# Mutating a minibinder against formate dehydrogenase 2 subunit beta

The target was bacterial formate dehydrogenase 2 subunit beta (cytochrome c-553).

Target sequence: MPKAFLIDTTRCTACRGCQLACKEWHDLPANVTKQRGSHQNPPDLNPNNLKIVRFNERMNEKGVVIWNFFPDQCRHCVTPVCVDVADMAVPGAMIKDKKTGAVLATEKSAKLSPADAKAVAEACPYNIPRIDPKTKRITKCDMCFDRVSAGMQPICVKTCPTGTMAFGERDEMLALAEKRLADAKTRFPKAHLVDVEDVSVIYLLAEEKEHYYEYAGFM

Starting binder: QDSEERLYFIVEYARIKNQFNKERGKGDKAELERKERLLRQMKKLLKQGDYPGARAVLREYYFQ

Predicted starting complex, target first:
Amino acid sequence: MPKAFLIDTTRCTACRGCQLACKEWHDLPANVTKQRGSHQNPPDLNPNNLKIVRFNERMNEKGVVIWNFFPDQCRHCVTPVCVDVADMAVPGAMIKDKKTGAVLATEKSAKLSPADAKAVAEACPYNIPRIDPKTKRITKCDMCFDRVSAGMQPICVKTCPTGTMAFGERDEMLALAEKRLADAKTRFPKAHLVDVEDVSVIYLLAEEKEHYYEYAGFM
Amino acid sequence: QDSEERLYFIVEYARIKNQFNKERGKGDKAELERKERLLRQMKKLLKQGDYPGARAVLREYYFQ
Repeated sequence: MPKAFLIDTTRCTACRGCQLACKEWHDLPANVTKQRGSHQNPPDLNPNNLKIVRFNERMNEKGVVIWNFFPDQCRHCVTPVCVDVADMAVPGAMIKDKKTGAVLATEKSAKLSPADAKAVAEACPYNIPRIDPKTKRITKCDMCFDRVSAGMQPICVKTCPTGTMAFGERDEMLALAEKRLADAKTRFPKAHLVDVEDVSVIYLLAEEKEHYYEYAGFM
Repeated sequence: QDSEERLYFIVEYARIKNQFNKERGKGDKAELERKERLLRQMKKLLKQGDYPGARAVLREYYFQ
């Protein structure tokens, strides 16, 4: 039974609870970071940060400051090209779980040559996979496969206080996405769902994807 | 040198495959079948390290 997320960015307050819960659940070590003049910290995904909230600030034509927040993670694609590329080199290095639809990097991803690991990462149109320099494994969001396999929700969904993130059966999430989109359009005429047919993590954006993040959508 | 050439062709394959996935189920059925066949052929050639062959398939993919 394939699973999906809805990430309704119109509800996001950028509290970053999802980001921190993901790190804690996966028992990932702290990064050496420095204070920055930005709320986005760390600045990008890395082997120890599988999900981050991306911040976009701009001034619109009326002089109003607009903040857009994008809780960025692997989309667990319906037809994942990263798996396809990995199969050329080390079969089983990346897999798509038939039951949940989770796209997973396995222990075998450490056997990829540096060039092939780079090719796997660059195959992703959403710029998600990273290579852990210690283990040589591909790292990314895993849909909290351990939790989901046990009938639990991903930790980011469980922790979100605003209902930004929902998780469940794909058909139920698609129905919820359409309901949320219809509501969003009453306030945001350009609201849309991103790459719905291609992904299992469906973002609802209030405006054009260019105002969120370069890799919010394919192309 | 060999790794750079391999990377180039695999990344180009990935780019085309991602685009093909968005086109699947839409438009001209015969053209989609042609593209799918060429993508399967390209994957096979890349697994074998046949980059001249992969280049020839890319040319056919872009030019009917």

All structures and changes in binding were computational predictions, not measurements.

## Trial 1: K17->R and Q19->I

The predicted affinity conferred by K17->R and Q19->I trailed that of the starting binder, which remained the incumbent. On binder helix 1, K17 had rested against target V81, while Q19 grazed target F218 and M219. The variant docked differently, with R17 against target P125 and F218 and no lasting partner for I19. Either mutation could have moved it.

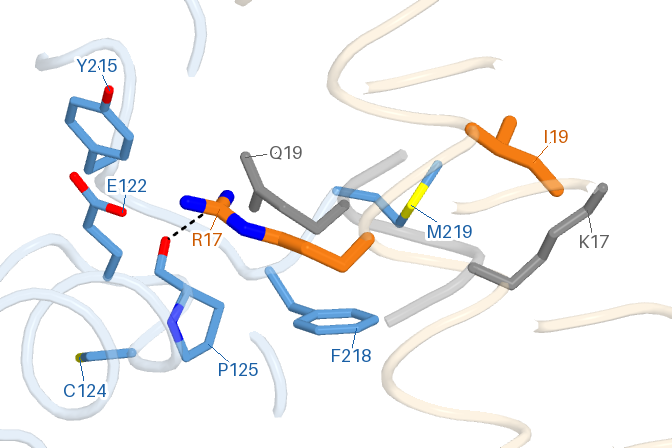
K17->R and Q19->I near target E122, P125, F218 and M219, with the old binder overlaid on the new pose (old side chains gray, new orange, target blue). Dashes in these pictures mark polar contacts in a single prediction; the text goes by what most predictions agree on, which may be fewer bonds.

## Trial 2: A14->I and K26->V

When A14->I and K26->V were introduced, the modelled complex was far weaker. Binder A14 had sat against target A123, and K26, in the binder's loop, had formed a salt bridge with target E197. The variant could not be placed reliably. Isoleucine may have crowded a close fit, and valine could not replace the charge.

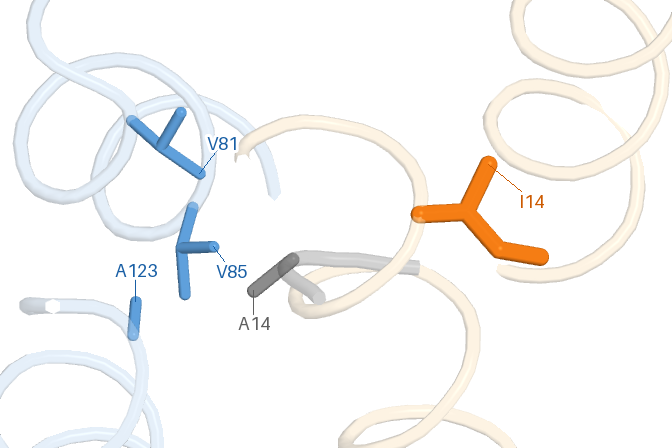
A14->I near target V81, V85 and A123, overlaid on the earlier pose.

## Trial 3: R6->W and N21->Q

Carrying R6->W and N21->Q, the binder was predicted to bind far worse than the incumbent. Its R6 had paired with target D116, and its N21 had hydrogen-bonded to the backbone of target T79. No convincing arrangement emerged, perhaps because tryptophan gave up the salt bridge or glutamine carried its amide too far out.

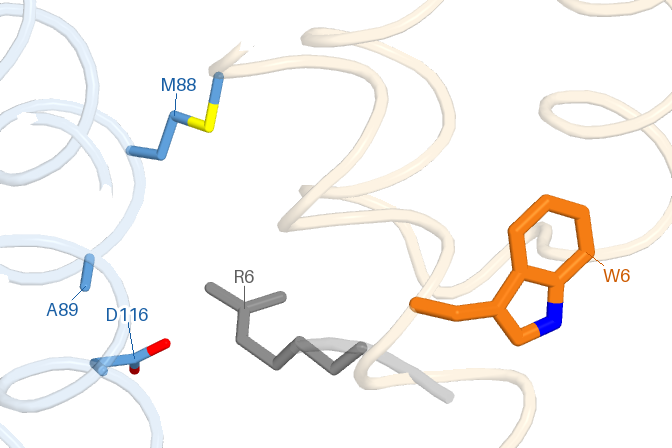
R6->W near target M88, A89 and D116, overlaid on the earlier pose.

## Trial 4: R24->D and K43->L

With R24->D and K43->L on the binder, computed affinity fell sharply. Loop residue R24 had hydrogen-bonded to target T79, while K43, on helix 2, had lain against target M88 and formed salt bridges with target D84 and D87. The docking became uncertain; removing positive charges and adding a negative one probably suited this acidic surface poorly.

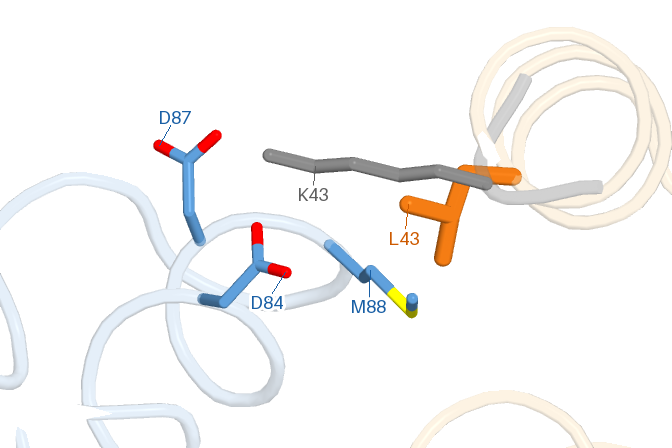
K43->L near target D84, D87 and M88, overlaid on the earlier pose.

## Trial 5: N21->Y and L46->M

The N21->Y and L46->M variant was expected to bind more weakly than the incumbent. Binder N21 had held target T79, and binder L46 had touched target M88. In the new, different pose, Y21 only brushed target Y215 and M46 had no stable contact. One or both replacements may have fitted the original site badly.

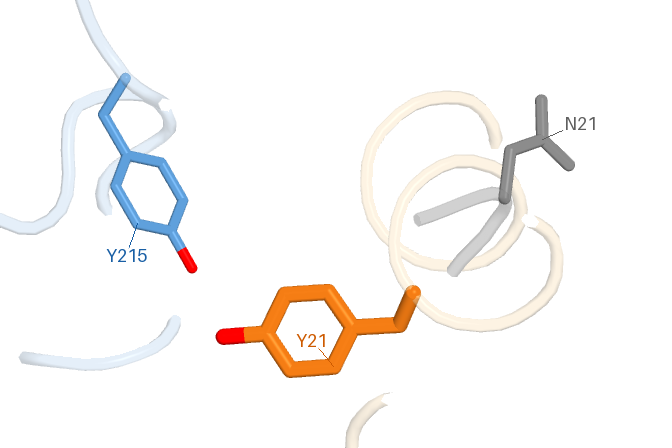
N21->Y near target Y215, with the old binder overlaid on the new pose.

## Trial 6: K22->H and K43->H

The predicted affinity conferred by K22->H and K43->H far exceeded the incumbent's, and both were carried forward. Binder H22 traded salt bridges with target D195 and D198 for a hydrogen bond to D198, staying against target F218. Binder H43 replaced its salt bridges with hydrogen bonds to target D87 and the D84 backbone, and packed against both and M88.

Elsewhere, binder K17 gained a salt bridge to target D84, and binder Q19 and K47 settled against target F218 and D87, respectively. Binder L7 lost target K118, and binder I10 lost target A119. Compact rings able to both pack and hydrogen-bond may have seated better than flexible lysines, though neither histidine was tested alone.

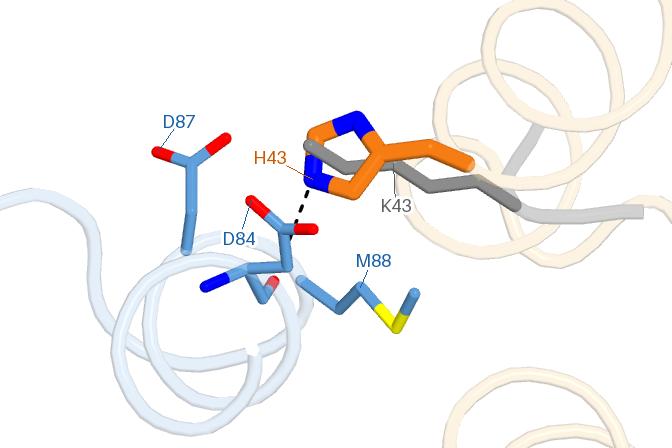
K43->H beside target D84, D87 and M88.

## Trial 7: K44->E and L45->H

When K44->E and L45->H were introduced, the modelled complex was about as tight as before, so the incumbent stayed. Neither helix 2 position engaged the target steadily, before or after, which probably explained why even a charge reversal was tolerated.

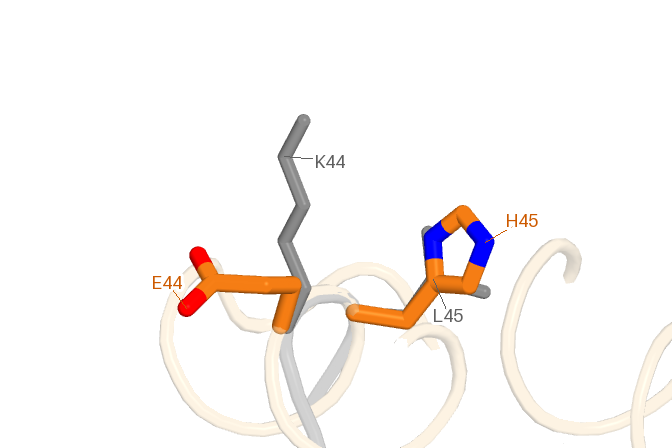
K44->E and L45->H, with no target residue near enough to draw.

## Trial 8: I10->Y and K47->D

Carrying I10->Y and K47->D, the binder was predicted to bind far worse. Its I10 had nestled against target V85 and M88, while its K47 had touched M88 and paired with target D87. No dependable pose was found. Tyrosine may have been too bulky for the hydrophobic patch, and aspartate may have repelled D87.

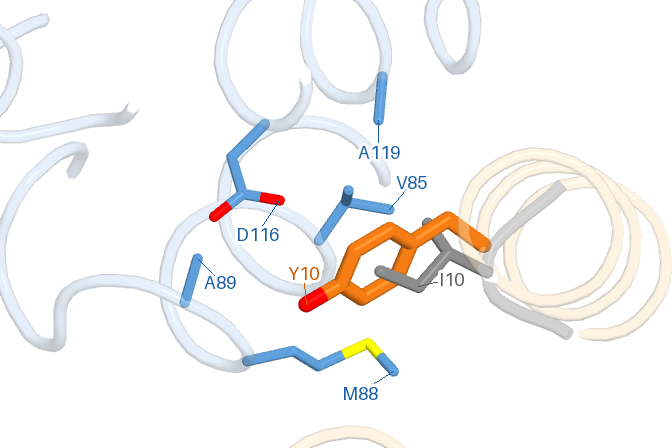
I10->Y near target V85, M88, A89, D116 and A119.

## Trial 9: N21->I and H43->F

With N21->I and H43->F on the binder, computed affinity roughly matched that of the incumbent, which was retained. Both positions lost their hydrogen bonds, yet I21 still lay against target T79, and F43 against target D84, D87 and M88. Packing may therefore have mattered more than those bonds, unless opposing effects cancelled.

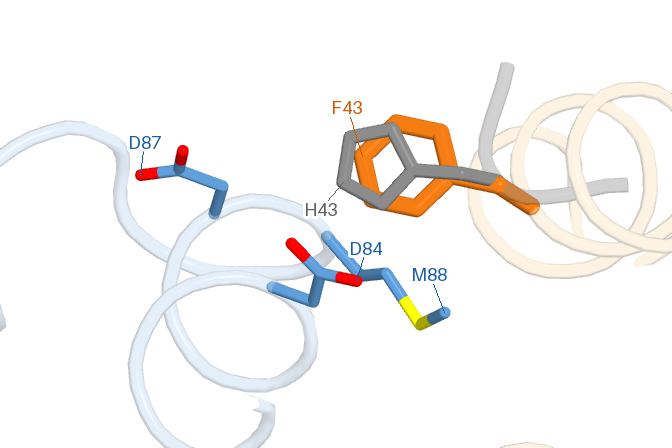
H43->F beside target D84, D87 and M88.

## Trial 10: R24->E and L46->Q

The R24->E and L46->Q variant was expected to bind far more weakly than the incumbent. Binder positions 24 and 46 let go of target T79 and M88, respectively, and the pose shifted. Binder K17 also lost its salt bridge to target D84, and binder K47 its packing against M88. An extra acid near an acidic target, or a polar replacement for leucine, could have been responsible.

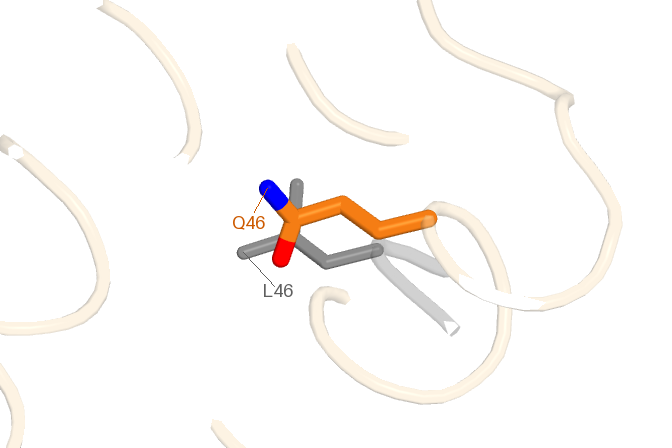
L46->Q, with the old binder overlaid on the new pose and no target residue near enough to draw.

## Trial 11: K17->V and N18->Y

The predicted affinity conferred by K17->V and N18->Y fell far short of the incumbent's. Binder K17 had engaged target V81 and D84, while binder N18 had tucked among target V81, P125 and F218, hydrogen-bonding to the A123 backbone. The variant had no clear binding mode. Valine could not form the salt bridge, and tyrosine plausibly overfilled asparagine's space.

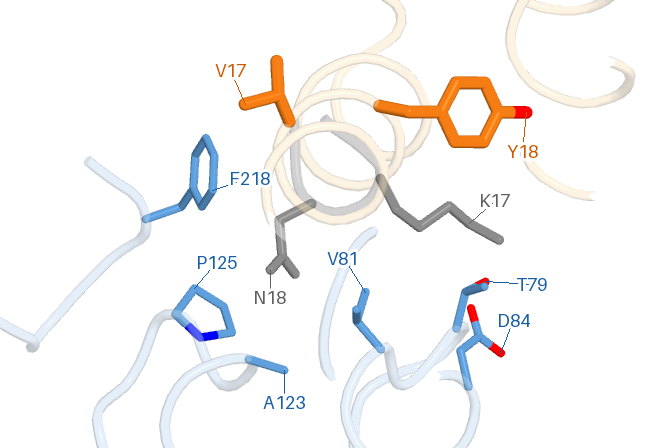
K17->V and N18->Y near target V81, D84, A123, P125 and F218, overlaid on the earlier pose.

## Trial 12: A14->E and K17->R

When A14->E and K17->R were introduced, the modelled complex was much weaker. Its geometry was too uncertain to assign contacts. Glutamate probably fitted poorly where alanine had met target A123. Arginine kept the charge that had paired with target D84, but had also featured in the decline in trial 1, so it could not be assumed harmless.

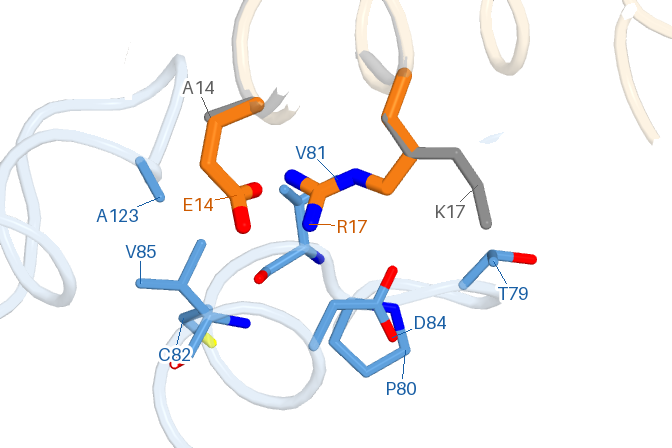
A14->E and K17->R near target V81, D84, V85 and A123, overlaid on the earlier pose.

## Trial 13: E23->F and G25->H

Carrying E23->F and G25->H, the binder was predicted to bind much like the incumbent, and neither was kept. Binder F23 reached target M219, where glutamate had lacked a regular partner, and binder H25 leaned on target E197, which glycine had only skimmed. These added contacts brought no evident gain, possibly because they were peripheral.

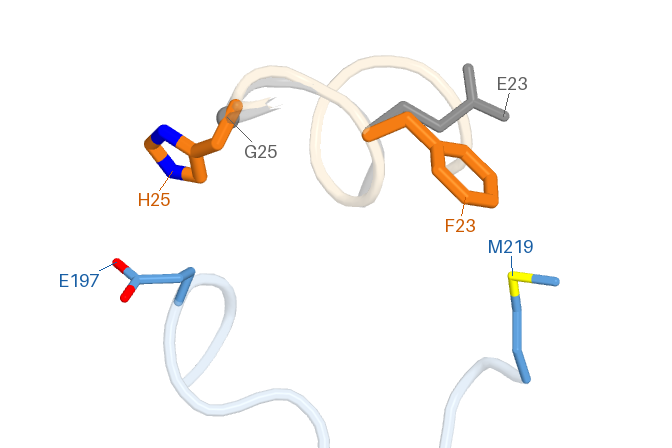
E23->F and G25->H beside target E197 and M219.

## Trial 14: F9->L and V11->R

With F9->L and V11->R on the binder, computed affinity increased, and this variant became the incumbent. Neither helix 1 position had contacted the target consistently, and L9 still did not. R11 formed a salt bridge with target E122, despite the like charge of target K118 nearby, and binder L7 gained contact with target A115. The salt bridge seemed the likeliest cause, although the mutations were never separated.

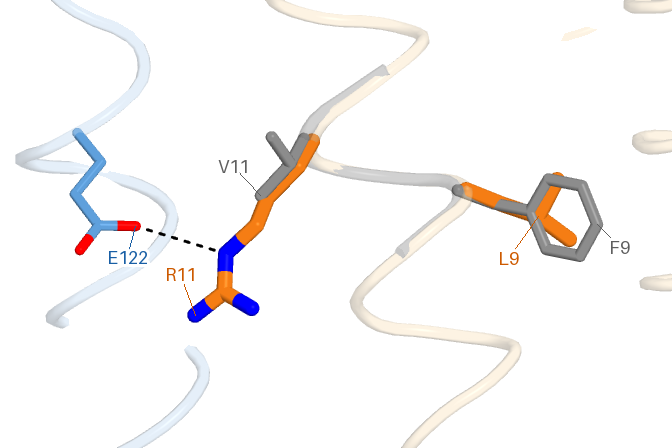
F9->L and V11->R, with target E122.

## Trial 15: Y13->V and K17->H

The Y13->V and K17->H variant was expected to bind far more weakly than the incumbent. Binder Y13 had packed against target D84 and M88 and hydrogen-bonded to D84, which also paired with binder K17. No trustworthy pose remained. Valine lacked tyrosine's reach and hydroxyl, and a mostly neutral histidine was unlikely to keep the salt bridge.

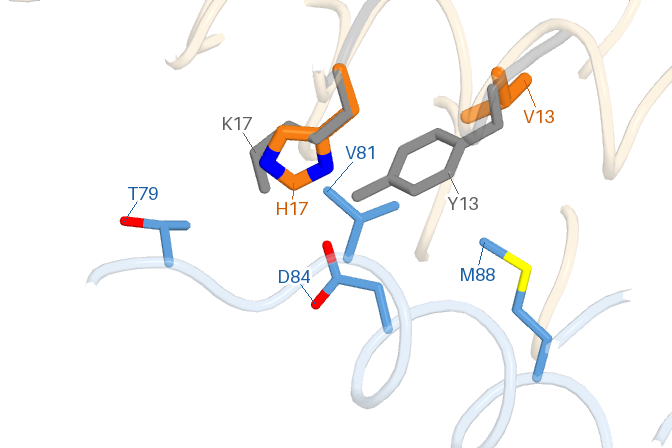
Y13->V and K17->H near target T79, V81, D84 and M88, overlaid on the earlier pose.

## The final design and what the predictions favored

The best design carried F9->L, V11->R, K22->H and K43->H. Its interface was confidently modelled, and its predicted binding was far better than the starting binder's.

Final binder: QDSEERLYLIREYARIKNQFNHERGKGDKAELERKERLLRQMHKLLKQGDYPGARAVLREYYFQ

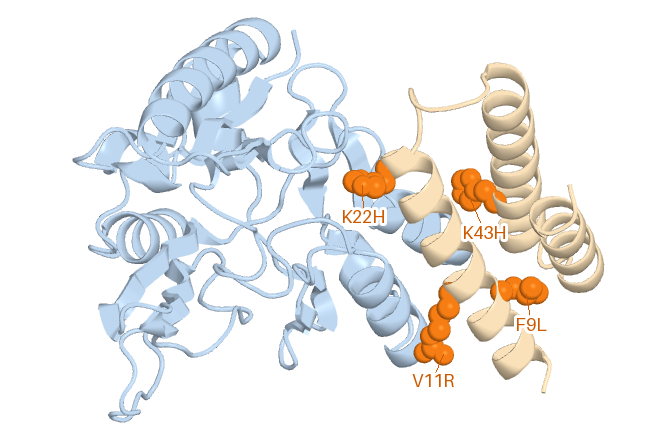
The final complex, with the target pale blue, the binder pale orange and the mutated side chains as orange spheres.

The predictions favored a closely fitted helix 1: aliphatic I10 against target V85 and M88, small A14 against target A123, and compact, polar N18 among target V81, P125 and F218. Binder Y13 and K17 supplied a hydroxyl and a positive charge to target D84, while hydrophobic L46 on helix 2 covered target M88.

They also favored rings at binder positions 22 and 43: histidine facing target D198 and F218, and histidine, or possibly phenylalanine, facing target D87 and M88. Around these, basic binder residues R6, R11 and K47 met target D116, E122 and D87, respectively, and R24 hydrogen-bonded to target T79.

Since mutations came in pairs, each preference remained an inference. The predictions argued against enlarging binder positions 10, 14 or 18, replacing Y13, K17 or L46, and putting acids at 24 or 47.